# Learning an Interface by Substitution: A Minibinder Against a Tyrosine Phosphatase

## The target and its site

The target is a protein-tyrosine-phosphatase from *Roseibium hamelinense*, possibly one domain of a longer protein. Enzymes of this class remove phosphate groups from tyrosine residues. The binder is a minibinder of 93 residues.

Target sequence: MVKTTILFVCRDNALLGPLAEAYLNRVSSGMVRAFSAGLVPAGSLNSSVPKLLSAHGASAKGLGPKSVDVFLQPHAPMPDIVVHLEDLKSFGRQLDWVNDAKTQVWDIVSSPYRDATSAVAADCFQKIRACVDQIIDPKAHGAARPEHPFYELGLTA

Starting design: MKRYPSLVLNKNEDVVRVSIMGVPESLLEEIKEDVKSGKMDVLGVQENDSSYLDIYSVLYSLSKEKEAEEFLEKIAKEAEKEYGEKVKILKRR

This is the structural model for those sequences.
């Protein structure tokens, strides 16, 4: 059975994407494959990432900023679902996925986060975890099943 | 089915990033040795190690963009020998 592939996209793949990728892979127990990438990848992970992940049973091992363009090449691993962790259209870039993957936007960022304090990073991660938990168990979160934002993602058999 | 390499150059306000996926393992090992031995004047490397995705990235200072392009062109030529067809480089700034 082919796992559903989710690609998280953010601006620099230094904070939001790595947190979402690592947490979803950790809590999905093999139900999905998550990756993350950035429009303009940073030089390194935000310094809060390893500590935030370890506090929630996930690992930063093997994580790092990645270019979204790696996934736009022919024969690249194609996402079934693309999740924007911030408004990427304001950066003047439109992503044209080869397989016409469905794109969703999550409301994670409430303020500029490039130089985020550890508190701002923790707040972003809490919002990411809430969204991810809904993917893993949409029925347990009390959402109306037909109108649940992730019902169409095909994450359940 | 042959797997095409993905060769990408990205530039932001801090670094020039070269991203390499899908090249022959012997070529990747040669690249890693060149970095380790100090042959390449780079800021560092990053490996995105997962069971599904293996991307090797080399980081250059902004002043070294030409060197980064030349490096990728060399890799593309070596990969072309293995695949028997021209390998494209995608540049994003």
């Amino acid at each position: 059975m082919v796992k559903t592939t989710i690609l998280f996209v953010c601006r620099d793949n230094a904070l939001l994407g790595p947190l979402a990728e690592a947490y979803l892979n950790r809590v999905s127990s093999g139900m999905v494959r998550a990756f993350s990438a950035g429009l303009v990848p940073a030089g390194s992970l935000n310094s809060s990432v390893p500590k935030l992940l370890s506090a929630h049973g996930a690992s930063a091992k093997g994580l790092g900023p990645k270019s979204v363009d790696v996934f736009l090449q022919p024969h690249a691993p194609m996402p079934d679902i693309v999740v924007h962790l911030e408004d990427l259209k304001s950066f003047g870039r439109q992503l044209d996925w080869v397989n016409d993957a469905k794109t969703q936007v999550w409301d994670i960022v409430s303020s500029p986060y490039r130089d985020a304090t550890s508190a701002v990073a923790a707040d972003c991660f809490q919002k990411i975890r809430a969204c991810v938990d809904q993917i893993i168990d949409p029925k347990a979160h009390g959402a109306a099943r037909p109108e649940h934002p992730f019902y169409e993602l095909g994450l359940t058999a | 089915m042959k797997r095409y390499p993905s060769l990408v150059l990205n530039k932001n306000e801090d670094v020039v990033r070269v991203s390499i996926m899908g090249v022959p393992e012997s070529l990747l090992e040669e690249i890693k040795e060149d970095v380790k031995s100090g042959k390449m004047d780079v800021l560092g490397v990053q490996e995105n190690d997962s069971s599904y995705l293996d991307i090797y990235s080399v980081l250059y200072s902004l002043s070294k963009e030409k060197e980064a392009e030349e490096f990728l062109e060399k890799i593309a030529k070596e990969a072309e020998k293995e695949y028997g067809e021209k390998v494209k480089i995608l540049k994003r700034r």

Every structure described here was modelled, and every verdict on binding was likewise computed rather than measured at the bench.

The site on the target combines several surfaces. A helix contributes Asp69, Val70 and Phe71, and strands contribute Arg33 and Phe35. Around them lie loops: one from Leu39 to Gly43, one from Gly62 to Ser67, one from Gln73 to Pro77, and the separate residues Arg93 and Arg114. The site therefore offers nonpolar patches, exposed backbone and a few charges.

In the starting model, the binder met this site mainly with its strands. Val8, Met21 and Leu53 lay against the helix, while Tyr52 covered Arg33, Phe35 and Pro77. Asn12, Arg17, Gln46 and Asn48 used their side chains to hydrogen-bond to the backbone of the target's loops. Arg92 formed a salt bridge with Asp69, although the target's Arg93, also positive, stood close by.

Each trial below altered the working design, meaning the best design up to that point. A mutation was carried forward only if the predicted binding improved.

## The helix face and its flanking loops

Trial 1 placed isoleucine in place of Val8, on the binder's first strand. The variant's predicted grip on the target was far tighter than before, and it became the working design. Val8 had rested on the target's Asp69 and Val70; Ile8 kept both contacts and added Gln73. The likely reason is size, since isoleucine is one carbon larger and equally nonpolar. Nearby, Gln46 now hydrogen-bonded to the backbone of Pro65 and touched Gly64, while Asn48 lost its hydrogen bond to the backbone of Gly64.

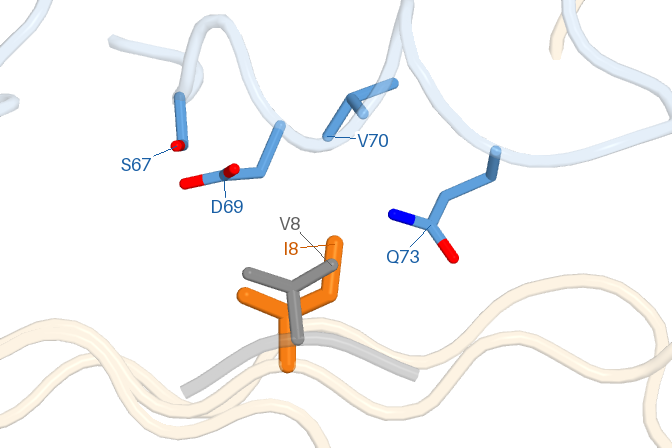
Close-up of isoleucine in place of Val8, with the old side chain in grey, the new one in orange and target residues including Asp69, Val70 and Gln73 in blue. Throughout, dashed lines are the polar contacts of just the one model drawn; the discussion ignores those that don't recur across predictions.

Trial 2 combined methionine in place of Gln46, on strand 3, with leucine in place of Arg92, on strand 5. Interaction with the target was predicted to be strongly disfavoured, so the working design stood. Gln46 had been bonding to the backbone of Pro65, and Arg92 had been paired with Asp69. The model could not place the double variant with confidence, so its new contacts cannot be read. Both mutations replaced a polar side chain with a nonpolar one, which may have cost those interactions, but the trial cannot divide the blame.

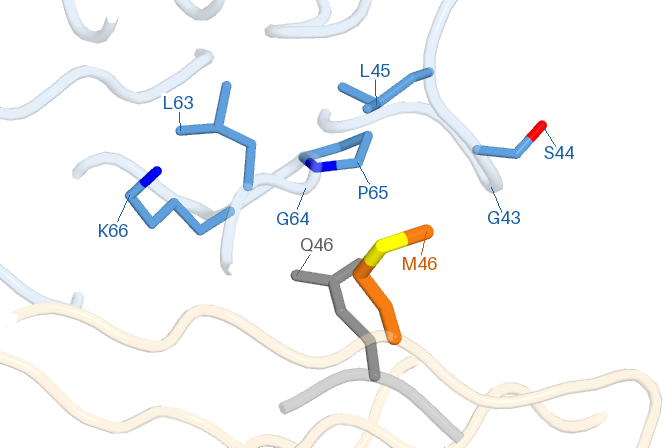
Close-up of methionine in place of Gln46, with target residues including Gly43, Gly64 and Pro65.

Trial 3 placed alanine in place of Met21, on strand 2. The predicted affinity went down, and the mutation was not kept. Met21 had lain against the target's Val70, whereas Ala21 made no lasting contact with the target. Alanine's side chain is a single methyl group, probably too short to fill the space. Other contacts went too: Ile8 left Gln73, Leu53 left Val70, and Asn48 lost a hydrogen bond to the backbone of Gly62. Arg17 regained contact with Pro41, but the prediction was still worse overall.

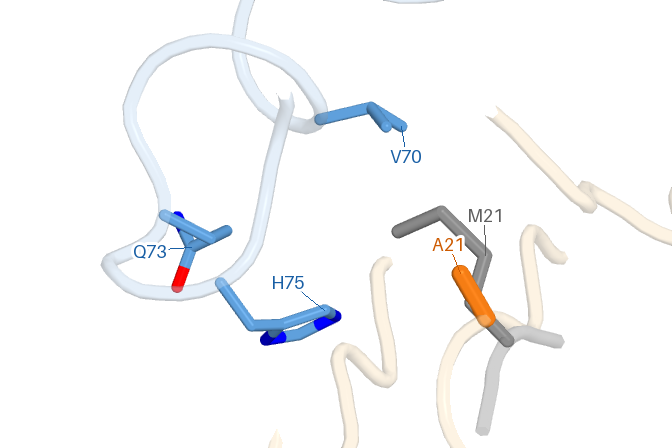
Close-up of alanine in place of Met21, with the target's Val70, Gln73 and His75.

## The Phe35 strand and the Pro41 loop

Trial 4 placed leucine in place of Tyr52, in a binder loop. Binding was predicted to be down against the working design, which remained in place. Tyr52 had covered the target's Arg33 and Phe35, and Leu52 held neither steadily. Leucine is nonpolar but smaller, and it lacks an aromatic ring. The loss suggests that a broad, flat side chain suits this pair of residues better than a merely greasy one.

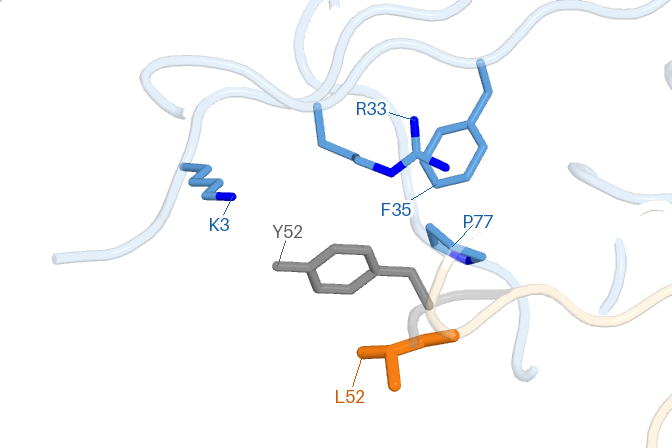
Close-up of leucine in place of Tyr52, with target residues including Arg33, Phe35 and Pro77.

Trial 5 placed leucine in place of Asn12, in the loop after the first strand. The complex with the target was predicted to be far less stable, and the mutation was dropped. The side chain of Asn12 had hydrogen-bonded to the backbone of the target's Pro41. Leucine is similar in size but cannot form such a bond, which probably explains much of the loss. The model gave no trustworthy placement for this variant, so no replacement contacts can be described.

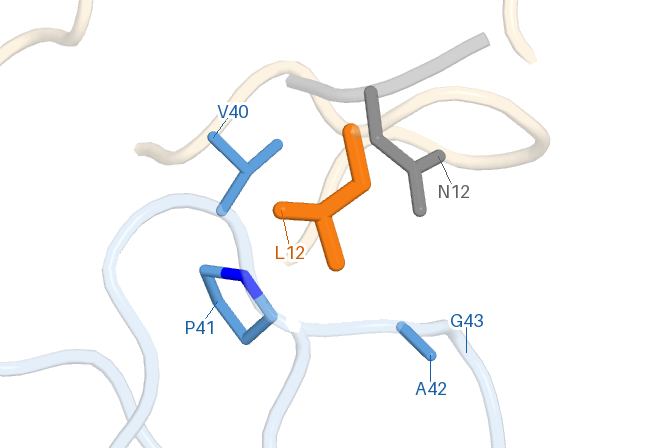
Close-up of leucine in place of Asn12, laid onto the earlier design's pose, with target residues including Pro41 and Ala42.

## Strand 5 beside Asp69, and the Pro41 loop again

Trial 6 combined isoleucine in place of Val16, on strand 2, with isoleucine in place of Leu90, on strand 5. The variant's grip on the target was predicted to be tighter than before, and both mutations entered the working design. Residue 16 made no steady contact with the target either before or after. Residue 90 rested on Asp69 in both forms, and Ile8 lost its contact with Gln73. The contacts therefore do not explain the gain, nor do they show which mutation supplied it.

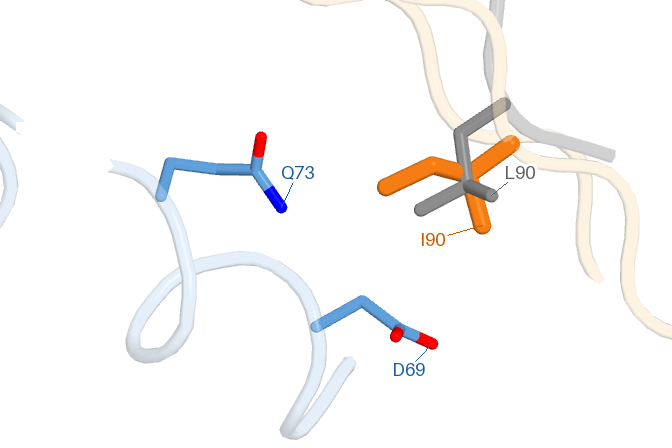
Close-up of isoleucine in place of Leu90, with the target's Asp69 and Gln73.

Trial 7 combined arginine in place of Asn12 with methionine in place of Ile90. Interaction with the target was predicted to be strongly disfavoured, and neither mutation was retained. Asn12 had again been bonding to the backbone of Pro41, and Ile90 had been touching Asp69. No reliable pose emerged for the variant. Arginine can form hydrogen bonds, but it is much longer than asparagine and charged, so it may not have fitted the same place. The change at residue 90 may also have contributed.

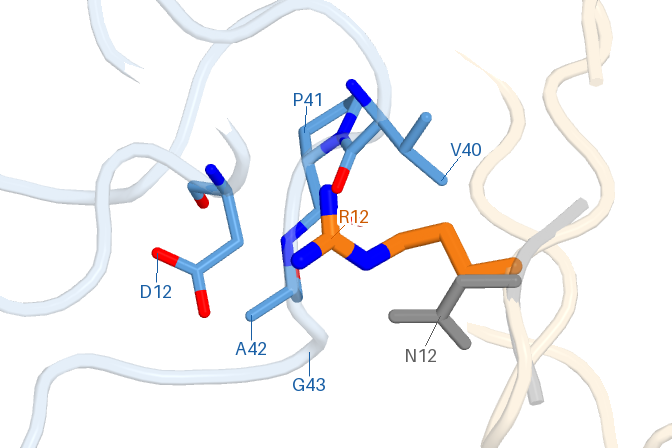
Close-up of arginine in place of Asn12, laid onto the earlier design's pose, with target residues including Pro41, Ala42 and Gly43.

## Arg17 between two loops

Trial 8 combined aspartate in place of Arg17, on strand 2, with leucine in place of Ile55, on strand 4. The predicted affinity fell, and the working design was unchanged. Arg17 had lain against the target's Pro41 and Pro65 while its side chain hydrogen-bonded to the backbone of Ala42 and Pro65. Asp17 made only slight contact with the two prolines and lost both bonds. Leu55 still rested on Lys66 and Val70, as Ile55 had. The contacts thus point towards residue 17, where a shorter side chain of opposite charge probably could not span the same ground, though the mutations were not tested apart.

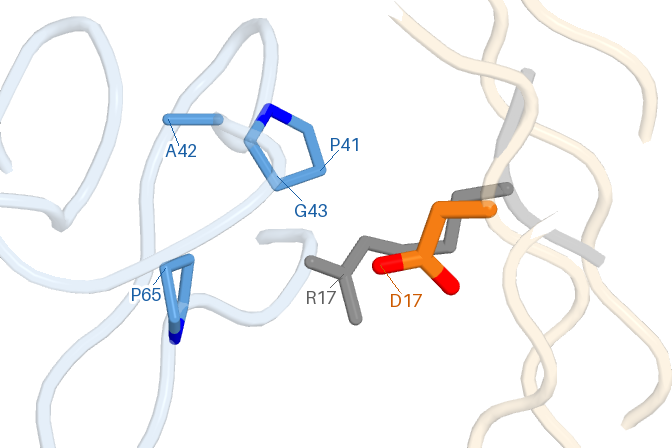
Close-up of aspartate in place of Arg17, with the target's Pro41, Ala42, Gly43 and Pro65.

## The charge pair at Asp69

Trial 9 placed lysine in place of Arg92, on strand 5. Binding was predicted to be down against the working design, and arginine was kept. Lys92 still lay against the target's Asp69 and still sat near the like-charged Arg93, but the salt bridge with Asp69 was gone. Since lysine is also positive, charge alone was apparently not enough here.

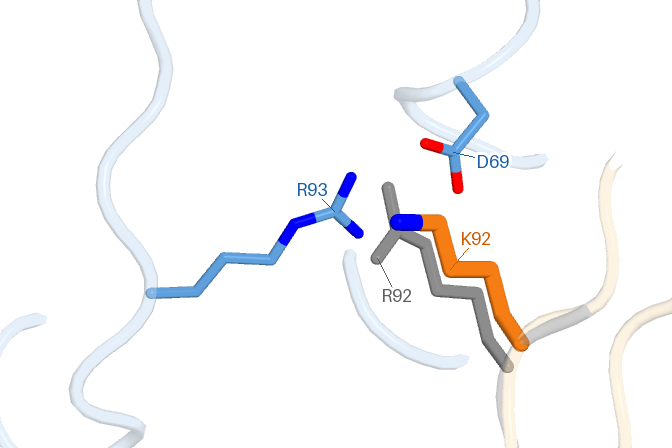
Close-up of lysine in place of Arg92, with the target's Asp69 and Arg93.

Trial 10 placed isoleucine in place of the same Arg92. The complex was predicted to be far less stable, and the mutation was rejected. Isoleucine has no charge with which to pair with Asp69. It would also have removed the crowding of like charges near Arg93, yet any such relief did not rescue the prediction. The model found no dependable pose, so the new surroundings of residue 92 remain unknown.

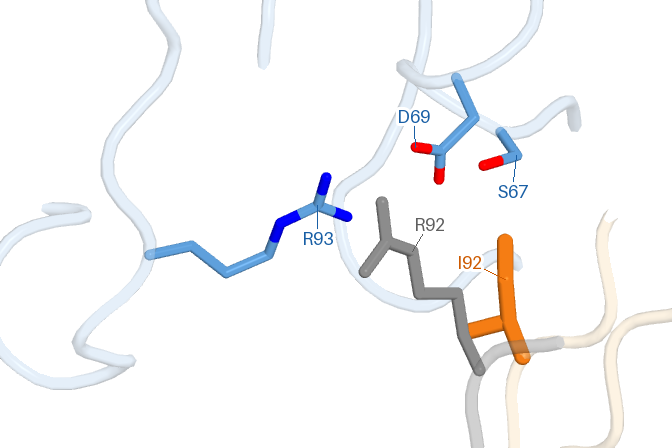
Close-up of isoleucine in place of Arg92, with the target's Ser67, Asp69 and Arg93.

Trial 11 combined arginine in place of Ile90 with tyrosine in place of Arg92. The variant's predicted grip on the target was far looser than before, and neither mutation was adopted. Arg90 gave up the contact with Asp69 and hydrogen-bonded to Gln73 instead. Tyr92 stayed against Asp69 but, being uncharged, could not form the salt bridge. That loss probably mattered, although the share due to residue 90 is unresolved. New contacts elsewhere, including Ile8 with Gln73 and Asn10 with Asp69, did not make up the difference.

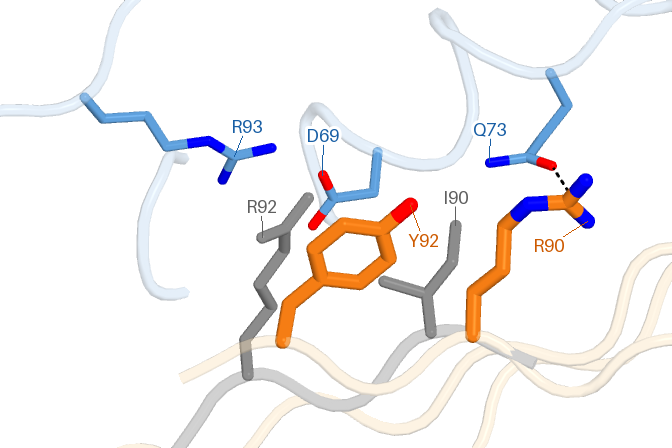
Close-up of tyrosine in place of Arg92 and arginine in place of Ile90, with the target's Asp69, Gln73 and Arg93.

## The backbone of the Gly43 and Pro65 loops

Trial 12 combined aspartate in place of Asn10, on strand 1, with arginine in place of Gln46, on strand 3. Interaction with the target was predicted to be strongly disfavoured, leaving the working design as it was. Asp10 still touched the target's Pro41. Arg46 exchanged the hydrogen bond to the backbone of Pro65 for one to the backbone of Gly43 and lost contact with Gly64, while Ile55 came away from Lys66. Both mutations introduced charge where there had been none, but the contacts do not fully account for so large a drop.

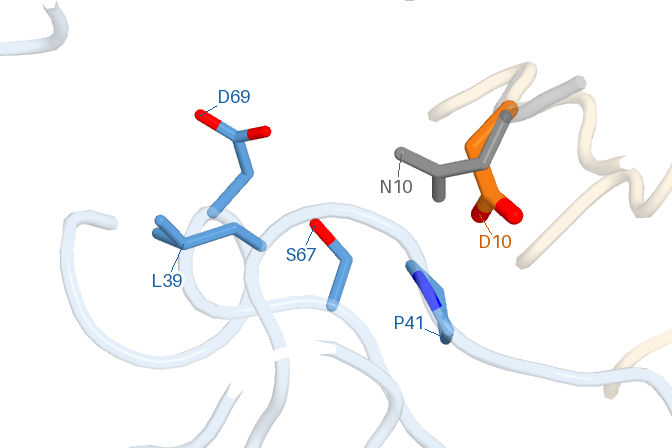
Close-up of aspartate in place of Asn10, with target residues including Pro41, Ser67 and Asp69.

Trial 13 combined alanine in place of Arg17 with histidine in place of Ile90. The predicted affinity dropped steeply, and the pair was discarded. Arg17 had been reaching the target's Pro41, Ala42 and Pro65, and alanine is too small to replace those interactions. Histidine, meanwhile, put a polar ring where a nonpolar side chain had rested on Asp69. With no confident pose to inspect, the two effects cannot be separated.

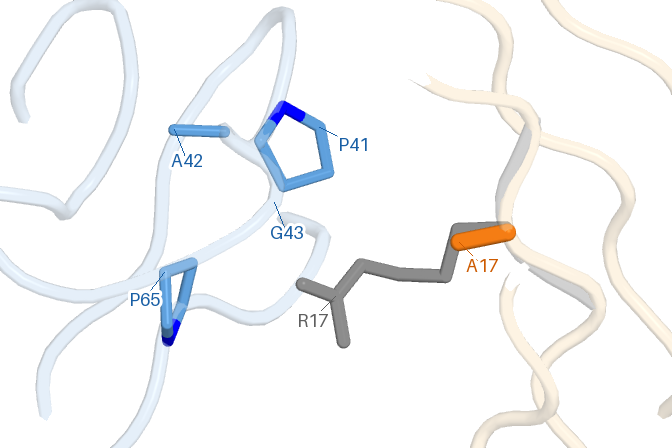
Close-up of alanine in place of Arg17, laid onto the earlier design's pose, with the target's Pro41, Ala42, Gly43 and Pro65.

Trial 14 placed glutamine in place of Asn48, on strand 3. Binding was predicted to be down against the working design, so asparagine stayed. The side chain of Asn48 had hydrogen-bonded to the backbone of the target's Gly62; Gln48 bonded to that of Gly64 instead and also touched Lys66. Its neighbour Gln46 moved too, giving up Pro65 and Gly64 for the backbone of Gly43. The added length of glutamine may have upset an arrangement that the two residues shared.

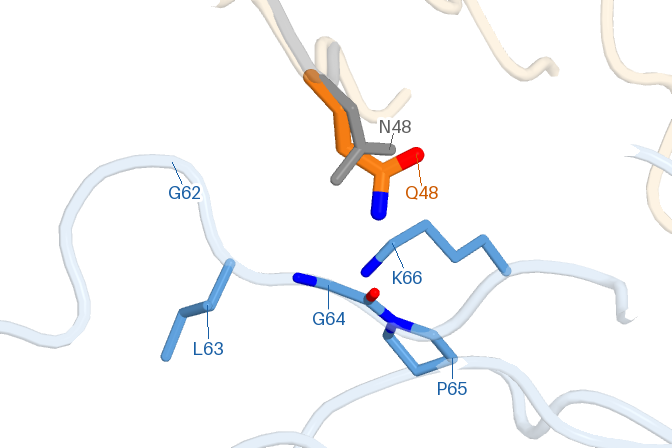
Close-up of glutamine in place of Asn48, with target residues including Gly62, Gly64 and Lys66.

Trial 15 combined alanine in place of Pro5, on strand 1, with methionine in place of Val15, in a loop. The complex with the target was predicted to be more stable, and both mutations were carried forward. Val15 had only grazed the target's Gly43, while Met15 lay firmly against it, probably because methionine is longer and still nonpolar. Pro5 had made no steady contact, and Ala5 touched His75 only lightly. Leu53 also gained contact with Ala76. The contacts favour residue 15 as the source of the gain, but no trial isolated it.

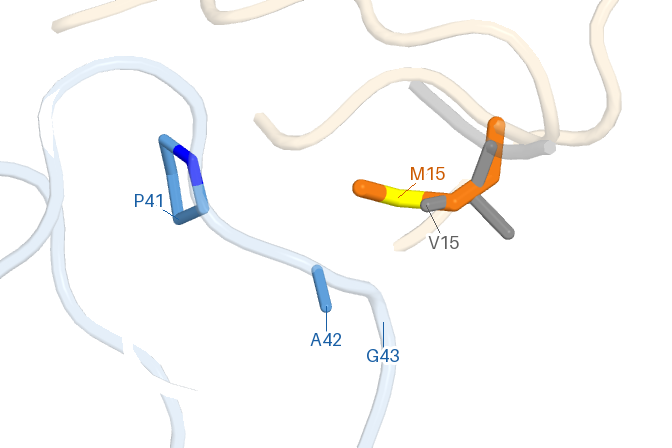
Close-up of methionine in place of Val15, with the target's Pro41, Ala42 and Gly43.

## The best design

The working design after Trial 15 was the best of the series, and its predicted binding was far better than that of the starting design. It carried alanine at 5, isoleucine at 8, 16 and 90, and methionine at 15.

Final design: MKRYASLILNKNEDMIRVSIMGVPESLLEEIKEDVKSGKMDVLGVQENDSSYLDIYSVLYSLSKEKEAEEFLEKIAKEAEKEYGEKVKIIKRR

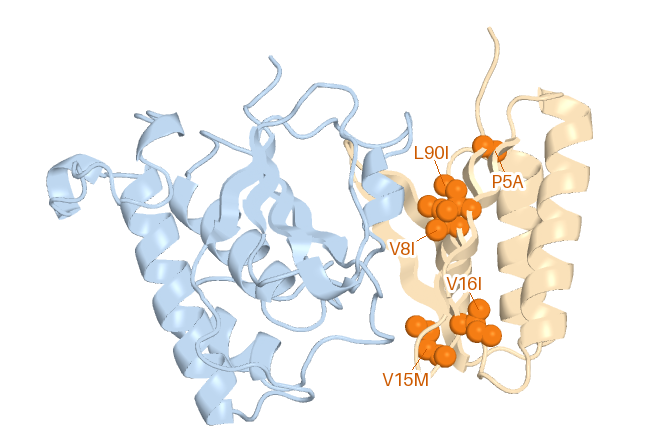
The whole final complex, with the target in pale blue, the binder in pale orange and the side chains that differ from the starting design as orange spheres.

## What this target wants from a binder

Against the helix, the predictions favour nonpolar side chains that are large enough: isoleucine at binder residue 8 and methionine at 21, where alanine fell short. At residue 52, beside the target's Arg33 and Phe35, they favour tyrosine over leucine.

Over the loops, they favour polar side chains that reach the target's backbone. Asparagine at 12 is the clearest case, since leucine alone was strongly disfavoured. Asparagine at 48 was preferred to the longer glutamine. Arginine at 17 and glutamine at 46 look valuable too, but their replacements were tested only alongside other mutations. Methionine at 15 is a promising nonpolar addition near Gly43, with the same reservation.

Opposite Asp69, they favour arginine at 92: lysine was worse and isoleucine far worse, each tested alone. Isoleucine at 90 belongs to the best design, but every change there came with another.

The predictions therefore advise against shortening the nonpolar contacts with the helix, putting a nonpolar side chain at residue 12, or giving up the salt bridge with Asp69.